# Reading a nanobody's interface with a MerR family regulator

## The surface under the binder

The surface this nanobody (VHH) covers is helical and highly charged, with arginines and glutamates set among a few leucines. It belongs to a MerR family transcriptional regulator from Actinomycetes, one of a family of bacterial proteins that bind DNA to control transcription. Nothing here comes from the lab: the structures are predicted, and each effect is called from a structure prediction model's own rating of the interface. Whether any of these designs really binds is unknown.

Target sequence: MAGTIHIGEVAERTGLSLRTLRHYDDVGLVKPSDRTDAGYRLYTDADVERILLIRRMKPLGFSLDQMGEVLTASAALAKDPSDATARAALDSFVADAEQRREKLAAQLEAAEELIERLASPLQPPANRAASGRVHDGTRA

Starting binder sequence: EVQLVESGGGLVQTGDSLRLSCAASGSTSRILEMAWFRQAPGKQRELVARVDVLGPTQYADFAKVRFTISRDTAKQTVYLQMSSLRPEDTAVYYCAVEYRFRLYWGQGTQVTVSS

The predicted pose of the binder on its target:
């Protein structure tokens, strides 16, 4: 059927190995939507999109089980936007992802401070007389 | 939403060089990966090279020595420098970007390498 591709093209589009893609099928994380008469895997664009989502979740430390729960809940909401159980599952994942995002944001701020300190001309602690209590009064 | 404009294709001779470029415009702030694919007549579309938003690149075996992918994040433009071109490199070259966890494709630019 038009609109399907085989696993080799999925690997090229996603950058994942054939072994990884077969593993995702074997564990039920992303199954091909169809098979040829000879049994070869056929993937739709929607299957590729699920693989691309997983590719971005895995480096954030999500387990295969957690990724499976996200895909299941997402599919349930696409089918029934009022599914309260699926909404709650996704809300839980969003909260977890938010904590991971907050950690990354803190690391970014630390990196920016480090870069500013190393890239700026070092400001010796001369003439630190400042308003109020003694602290560095050098203007930025 | 995202629009892709390829340029730089053309007719060249064996051994020549070409530089392809693809500019992304529109809602480009969340583009993750940019890539080049190609499709020769009668063949399946195949990867040439990709570059991730974090910087890692991947090349097809045929491209590893002769082609270089690079990305200008400020311009949201991806380049493919092709050298030592051969007749088997004749194909339509497609720009692809990963945006909102989907692949979006350009219209393609023809590269023809005469012997």
């Amino acid at each position: 059927m038009a609109g399907t591709i085989h696993i080799g093209e999925v690997a090229e589009r996603t950058g994942l190995s054939l072994r990884t893609l077969r593993h995702y099928d074997d564990v039920g994380l992303v199954k091909p939507s169809d098979r040829t008469d000879a049994g070869y895997r056929l993937y739709t664009d929607a299957d590729v999109e699920r693989i691309l989502l997983i590719r971005r979740m895995k480096p954030l430390g999500f387990s295969l089980d957690q990724m499976g729960e996200v895909l299941t809940a997402s599919a349930a909401l696409a089918k029934d936007p009022s599914d309260a159980t699926a909404r709650a599952a996704l809300d839980s994942f969003v909260a977890d992802a938010e904590q991971r995002r907050e950690k990354l944001a803190a690391q970014l701020e630390a990196a920016e401070e480090l870069i500013e300190r190393l890239a700026s001309p070092l400001q010796p602690p001369a003439n630190r007389a400042a308003s109020g209590r003694v602290h560095d009064g050098t203007r930025a | 939403e995202v629009q892709l404009v390829e340029s730089g294709g053309g007719l060249v001779q064996t051994g020549d060089s070409l530089r392809l470029s693809c500019a992304a415009s529109g809602s480009t702030s969340r583009i993750l990966e940019m890539a080049w694919f190609r499709q020769a007549p009668g063949k399946q579309r195949e990867l040439v090279a990709r570059v991730d938003v974090l910087g890692p690149t991947q090349y097809a075996d045929f491209a590893k020595v002769r082609f270089t992918i690079s990305r200008d994040t400020a311009k949201q433009t991806v380049y493919l420098q092709m050298s030592s071109l051969r007749p088997e490199d004749t194909a339509v070259y497609y720009c692809a970007v990963e945006y909102r966890f989907r692949l979006y494709w350009g219209q393609g630019t023809q590269v023809t390498v005469s012997s």

Both chains are numbered sequentially, so the binder's numbers do not follow an antibody scheme. Every substitution is in the binder.

In the starting design, CDR1 and CDR2 face target Arg55 and Arg56. Leu32 packs against Arg56, Glu33 forms a salt bridge with Arg55, and Asp52 forms one with Arg56. Binder Arg50 hydrogen-bonds to the backbone of target Glu12 and Arg13. In CDR3, Glu98 pairs with both target arginines, Phe101 packs on Leu52, Leu53 and Arg56, Arg102 pairs with Glu49, and Leu103 packs on Arg13. This design is the first baseline.

## CDR1 and CDR2 over the arginine pair

The variant L32A/F101L is predicted to bind much worse, and the baseline stays. Before the change, Leu32 and Phe101 both pack on target Arg56, and Phe101 also covers Leu52 and Leu53. Neither new side chain is placed with confidence. Both are smaller than the originals, so lost packing is a likely reason, though the pair cannot be separated.

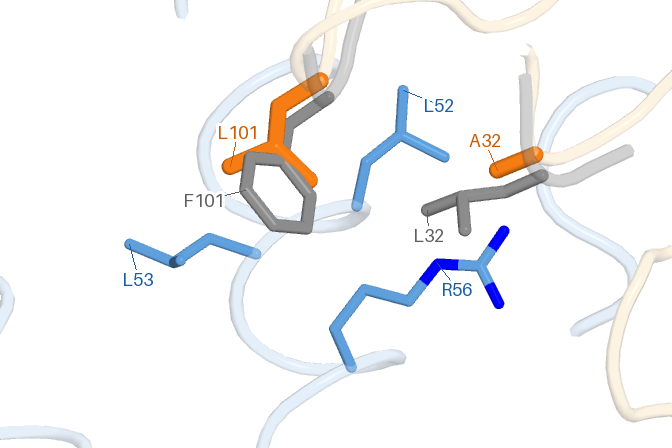
Close-up of L32A and F101L near target Leu52, Leu53 and Arg56, with the old side chains gray, the new ones orange and the target's residues blue. Only one of the repeated predictions is pictured each time, with dashes for its possible hydrogen bonds; only those that persist from model to model count as bonds in the text.

R50K/D52E keeps the charge at both CDR2 positions, yet it is predicted to destabilize the complex strongly. The baseline is unchanged. Arg50 starts out hydrogen-bonded to the backbone of target Glu12 and Arg13, while Asp52 pairs with Arg56. The model gives no reliable position for Lys50 or Glu52. Perhaps matching the charge is not enough here, and side-chain size matters too.

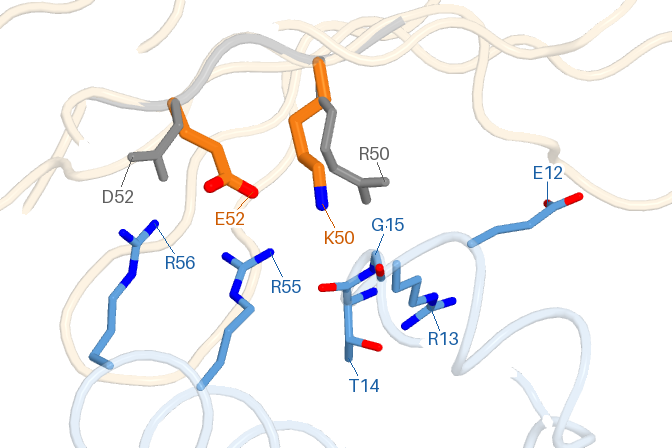
R50K and D52E, laid onto the earlier design's pose, near target Glu12, Arg13, Thr14, Gly15, Arg55 and Arg56.

The next variant, L32S/E33M, is predicted to bind better and becomes the baseline. Ser32 exchanges Leu32's packing on target Arg56 for a hydrogen bond to it. Met33 gives up Glu33's salt bridge with Arg55 and only grazes Arg13 and Arg55. Meanwhile Asp52 shifts its salt bridge from Arg56 to Arg55, which may make up for the lost Glu33. Leu47 also gains packing on Glu12, and Glu98 on Leu52. Which substitution helps is not yet clear.

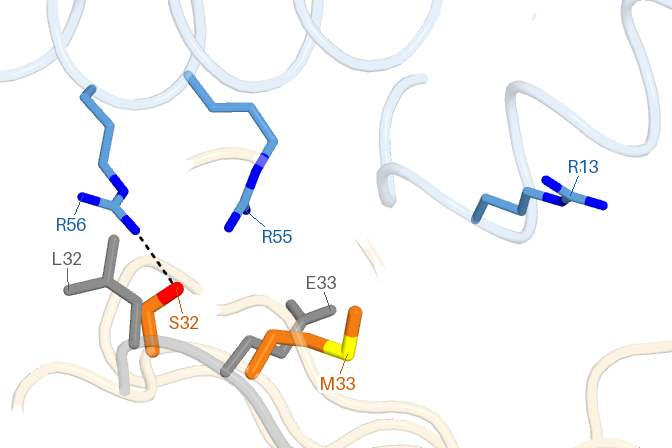
L32S and E33M near target Arg13, Arg55 and Arg56.

R50M/D52Y/L54K, all in CDR2, is predicted to bind much worse, so it is not carried forward. In the baseline, Arg50 hydrogen-bonds to the backbone of target Glu12, Asp52 pairs with Arg55, and Leu54 lightly touches Arg55 and Arg56. None of the three replacements settles into a trustworthy position. The variant removes a negative charge and adds a positive one near two target arginines, so repulsion may contribute.

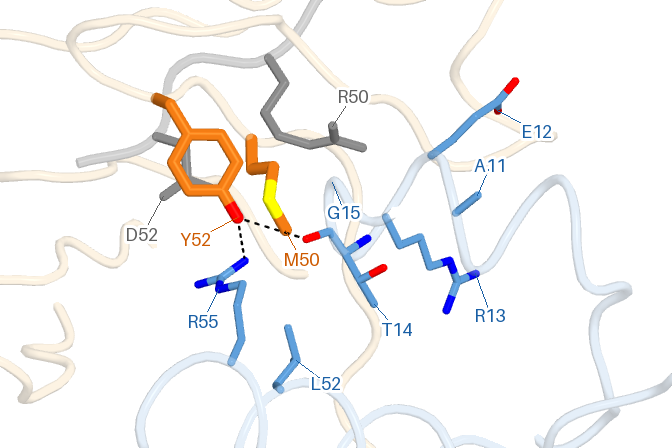
R50M and D52Y near target Ala11, Glu12, Arg13, Thr14, Gly15, Leu52 and Arg55.

S32L, a single substitution, is predicted to stabilize the complex, and it becomes the baseline. Leu32 swaps serine's hydrogen bond to target Arg56 for packing on the same residue. The larger, nonpolar side chain probably suits the arginine's long carbon chain better. The baseline now differs from the starting design only by Met33, which isolates E33M as a predicted improvement in its own right.

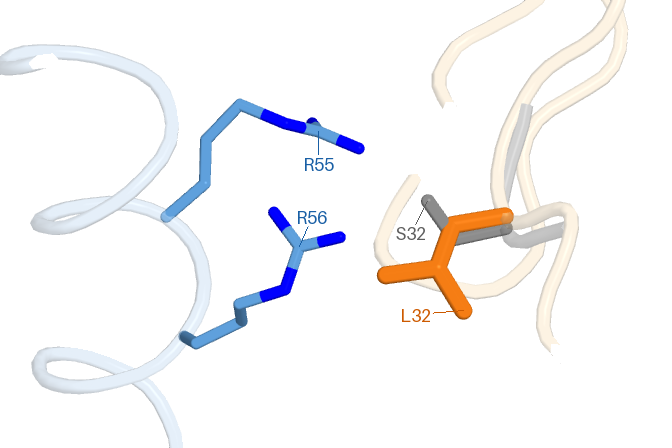
S32L near target Arg55 and Arg56.

## Asp52, Arg102 and the CDR2 tip

D52N/R102E is predicted to bind much worse, leaving the baseline in place. Asp52 is paired with target Arg55, and binder Arg102 both packs on Glu49 and forms a salt bridge with it. Neither Asn52 nor Glu102 is confidently placed. Asparagine cannot supply the negative charge, and Glu102 sets like charge against Glu49; either or both could explain the result.

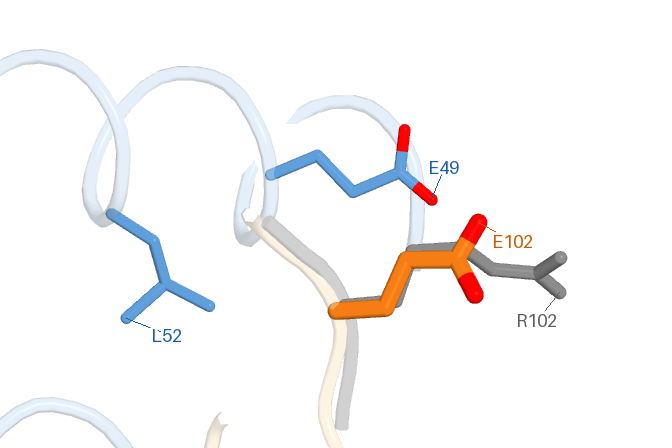
R102E near target Glu49 and Leu52.

With L54D/R102N, the complex is again predicted to be strongly destabilized, and the variant is dropped. Leu54 had been packing on target Arg55, and Arg102 had been paired with Glu49. Both contacts lack a reliable successor. Asn102 has no charge to offer Glu49, a plausible part of the loss, but the effect of Asp54 cannot be told apart from it.

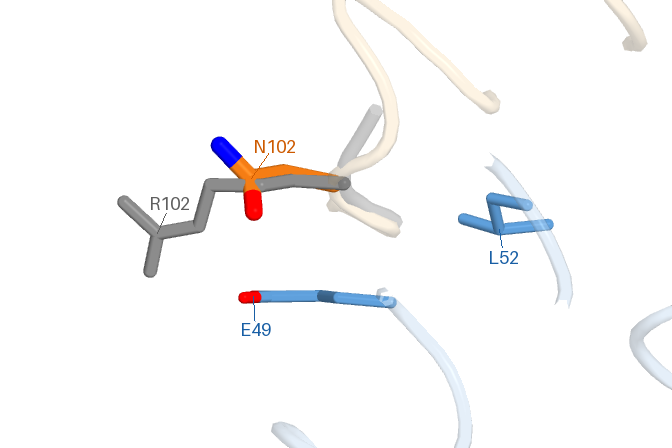
R102N, laid onto the earlier design's pose, near target Glu49 and Leu52.

G55F/Y99R is predicted to bind worse, though not drastically so, and the baseline holds. Gly55 makes no steady contact with the target, whereas Phe55 packs on Arg55. Position 99 has no steady contact before or after. The new packing comes at the expense of Leu54, which loses its own packing on Arg55, so the two neighbors may be competing for one arginine.

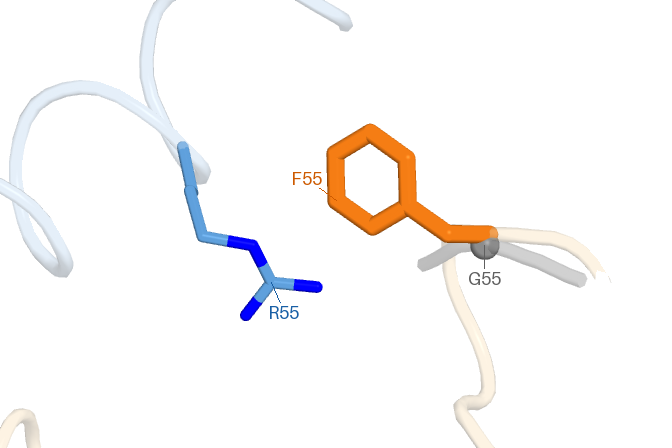
G55F near target Arg55.

L32K/F101S is predicted to bind much worse and is set aside. Leu32 packs on target Arg56, and Phe101 on Leu53 and Arg56; their replacements have no dependable placement. Lys32 would bring positive charge toward an arginine, while Ser101 is small and polar where a large aromatic ring had been. Either change could plausibly hurt.

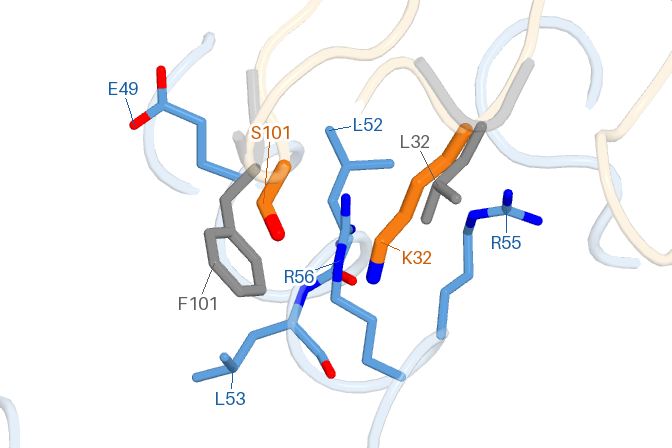
L32K and F101S, laid onto the earlier design's pose, near target Glu49, Leu52, Leu53, Arg55 and Arg56.

The variant R50W/R102N is predicted to destabilize the complex strongly, and the baseline remains. It replaces two binder arginines: Arg50, hydrogen-bonded to the backbone of target Glu12 and Arg13, and Arg102, paired with Glu49. The model is unsure where either new side chain goes. Both substitutions remove a positive charge, a likely handicap beside these glutamates.

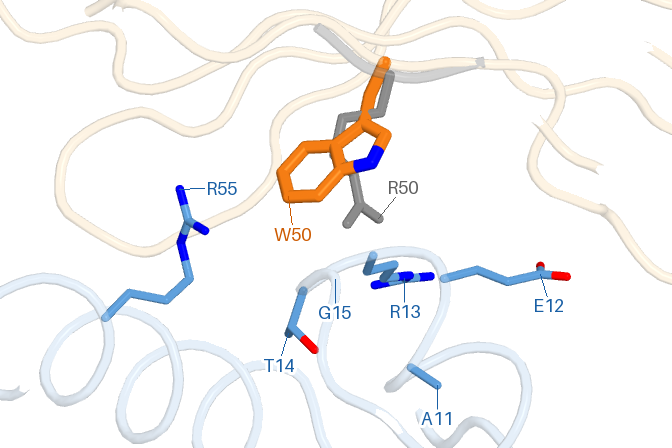
R50W, laid onto the earlier design's pose, near target Ala11, Glu12, Arg13, Thr14, Gly15 and Arg55.

## Position 55 and the CDR3 contacts

G55F, now tried alone, is predicted to bind worse, and the baseline stays. Phe55 again packs on target Arg55, and Leu54 again loses its packing there. Arg50 also loses its hydrogen bond to the backbone of Arg13. Gaining one aromatic contact apparently does not repay what its neighbors give up.

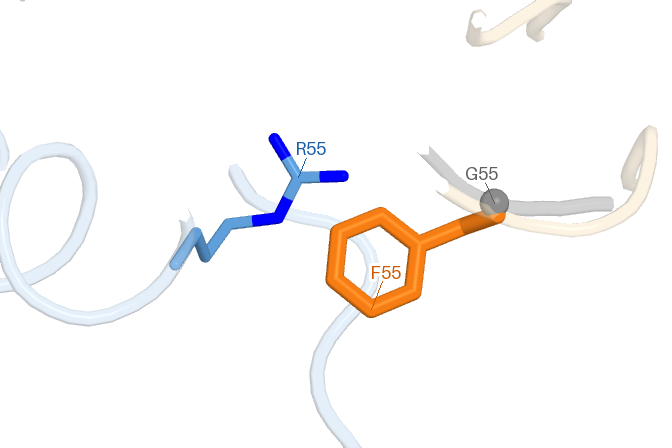
G55F, as a single substitution, near target Arg55.

F101T/L103D is predicted to bind much worse and is not kept. Phe101 packs on target Leu53 and Arg56, and Leu103 on Arg13 and Leu52. Neither Thr101 nor Asp103 is positioned with any certainty. The likely cost is nonpolar surface, since both replacements are more polar and cover the leucines less well.

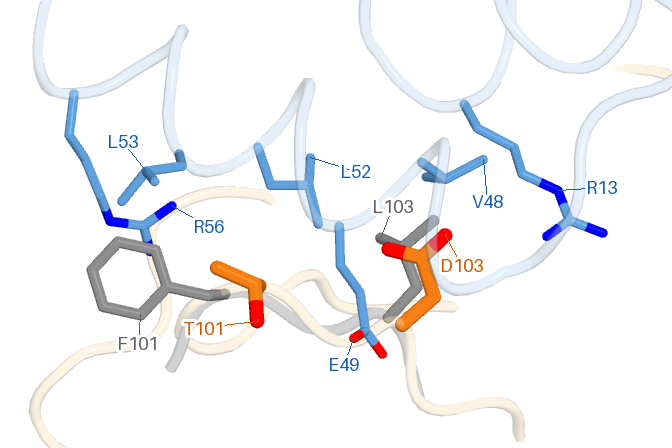
F101T and L103D, laid onto the earlier design's pose, near target Arg13, Val48, Glu49, Leu52, Leu53 and Arg56.

D52Y/R102H is predicted to bind much worse, and the baseline is retained. Here the new contacts can be seen. Tyr52 merely brushes target Thr14, Gly15 and Arg55 in place of Asp52's salt bridge with Arg55. His102 still packs on Glu49 and hydrogen-bonds to it, but the salt bridge is gone. Leu54 loses its packing on Arg55 as well. The loss of two charge pairs is the simplest explanation.

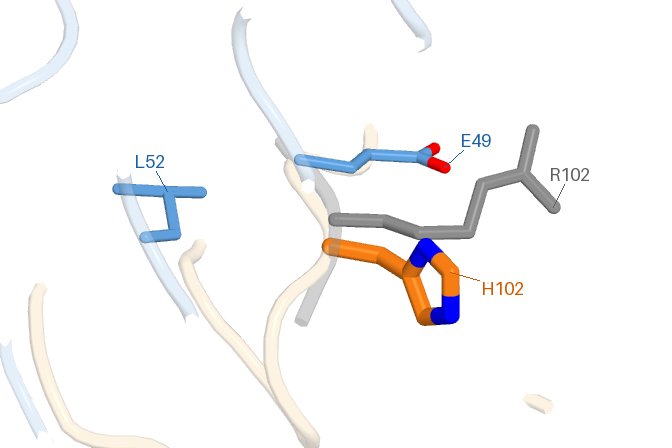
R102H near target Glu49 and Leu52.

L54P/E98L/F101P is predicted to destabilize the complex severely, so the baseline does not move. Leu54 packs on target Arg55; Glu98 packs on Leu52 and pairs with Arg55 and Arg56; Phe101 packs on Leu53 and Arg56. All three replacements lack a credible placement. Leu98 has no charge for the two arginines, which may matter, but three changes at once leave the cause open.

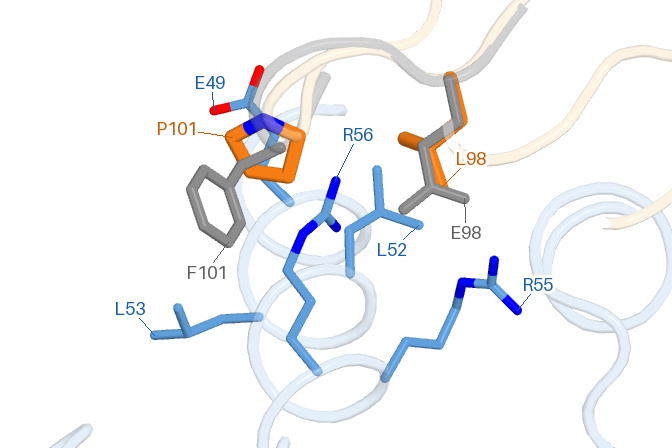
E98L and F101P, laid onto the earlier design's pose, near target Glu49, Leu52, Leu53, Arg55 and Arg56.

E98Y changes that CDR3 position alone, and it is predicted to bind much worse. The baseline is kept. Glu98 has salt bridges with target Arg55 and Arg56 as well as packing on Leu52, while Tyr98 finds no confident position. With nothing else altered, the effect belongs to this residue, and the missing negative charge is the probable reason.

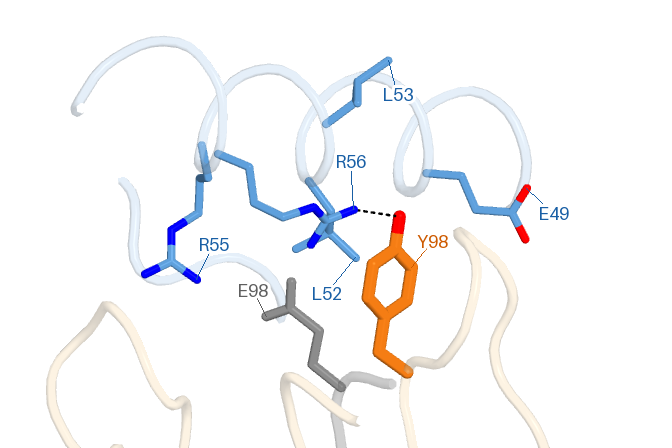
E98Y near target Glu49, Leu52, Leu53, Arg55 and Arg56.

## The CDR1 and CDR2 rim together

L32F/L54Y/G55F is predicted to bind better and becomes the baseline. Phe32 keeps the packing on target Arg56. Tyr54 moves from Leu54's place on Arg55 to pack on Arg56 and Pro59, while Phe55 packs on Gly15, Leu16 and Arg55. Arg50 loses its hydrogen bond to the backbone of Arg13, and Glu98 its salt bridge with Arg55. The wider aromatic packing may outweigh these losses. G55F is unfavorable by itself, so its value seems to depend on its companions, though the trio does not show which one.

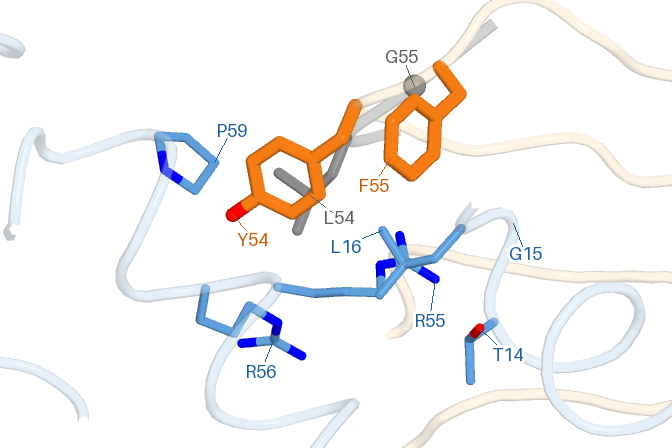
L54Y and G55F near target Thr14, Gly15, Leu16, Arg55, Arg56 and Pro59.

M33Q/R50Y/Y54W is predicted to bind much worse, and the baseline stands. Met33 only skims target Arg13, Thr14, Leu52 and Arg55, Arg50 hydrogen-bonds to the backbone of Glu12, and Tyr54 packs on Arg56 and Pro59. No replacement is modelled with confidence. Tyr50 lacks arginine's positive charge, one possible cause among three.

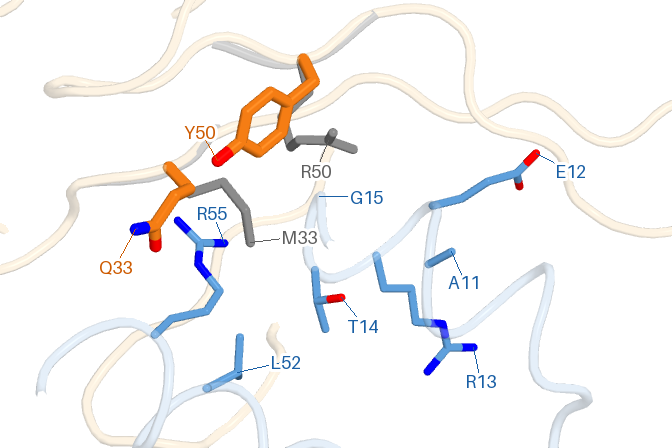
M33Q and R50Y, laid onto the earlier design's pose, near target Ala11, Glu12, Arg13, Thr14, Gly15, Leu52 and Arg55.

The best design overall is therefore the one carrying L32F, E33M, L54Y and G55F. It is predicted to bind far better than the starting design, with a confidently modelled interface.

Final binder sequence: EVQLVESGGGLVQTGDSLRLSCAASGSTSRIFMMAWFRQAPGKQRELVARVDVYFPTQYADFAKVRFTISRDTAKQTVYLQMSSLRPEDTAVYYCAVEYRFRLYWGQGTQVTVSS

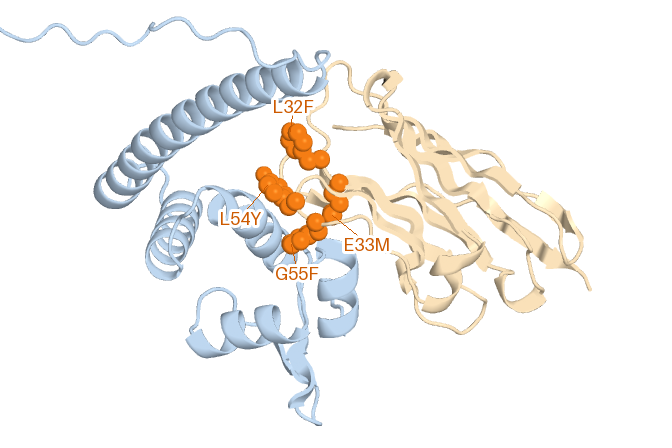
The whole final complex, with the target pale blue, the binder pale orange and the side chains that differ from the start shown as orange spheres.

## What this target wants from a binder

The predictions favor answering the target's charges with opposite ones. Glu98, facing Arg55 and Arg56, has the clearest support, because replacing it alone is predicted to be very costly. Asp52 toward Arg55, Arg102 toward Glu49, and Arg50 at the backbone of Glu12 also look important. Every replacement tried at these three does much worse, including the charge-preserving pair R50K/D52E, but always alongside another change, so their separate weights remain uncertain.

Around the charges, the predictions favor nonpolar bulk. Position 32 wants a large nonpolar side chain against Arg56: leucine beats serine directly, and phenylalanine appears in the best design. Phe101 and Leu103 seem to serve the leucines and neighboring arginines, although they too are tested only in combinations. At position 33, methionine is favored over glutamate, a reminder that a salt bridge is not always worth keeping.

At the CDR2 tip, Tyr54 and Phe55 are favored together with Phe32, whereas Phe55 beside Leu54 is not. What the predictions advise against is positive charge facing Arg55 and Arg56, negative charge facing Glu49, and small or polar replacements for the CDR3 packing residues. They also suggest judging neighboring positions as a group, since a residue that hurts alone can belong to a better set.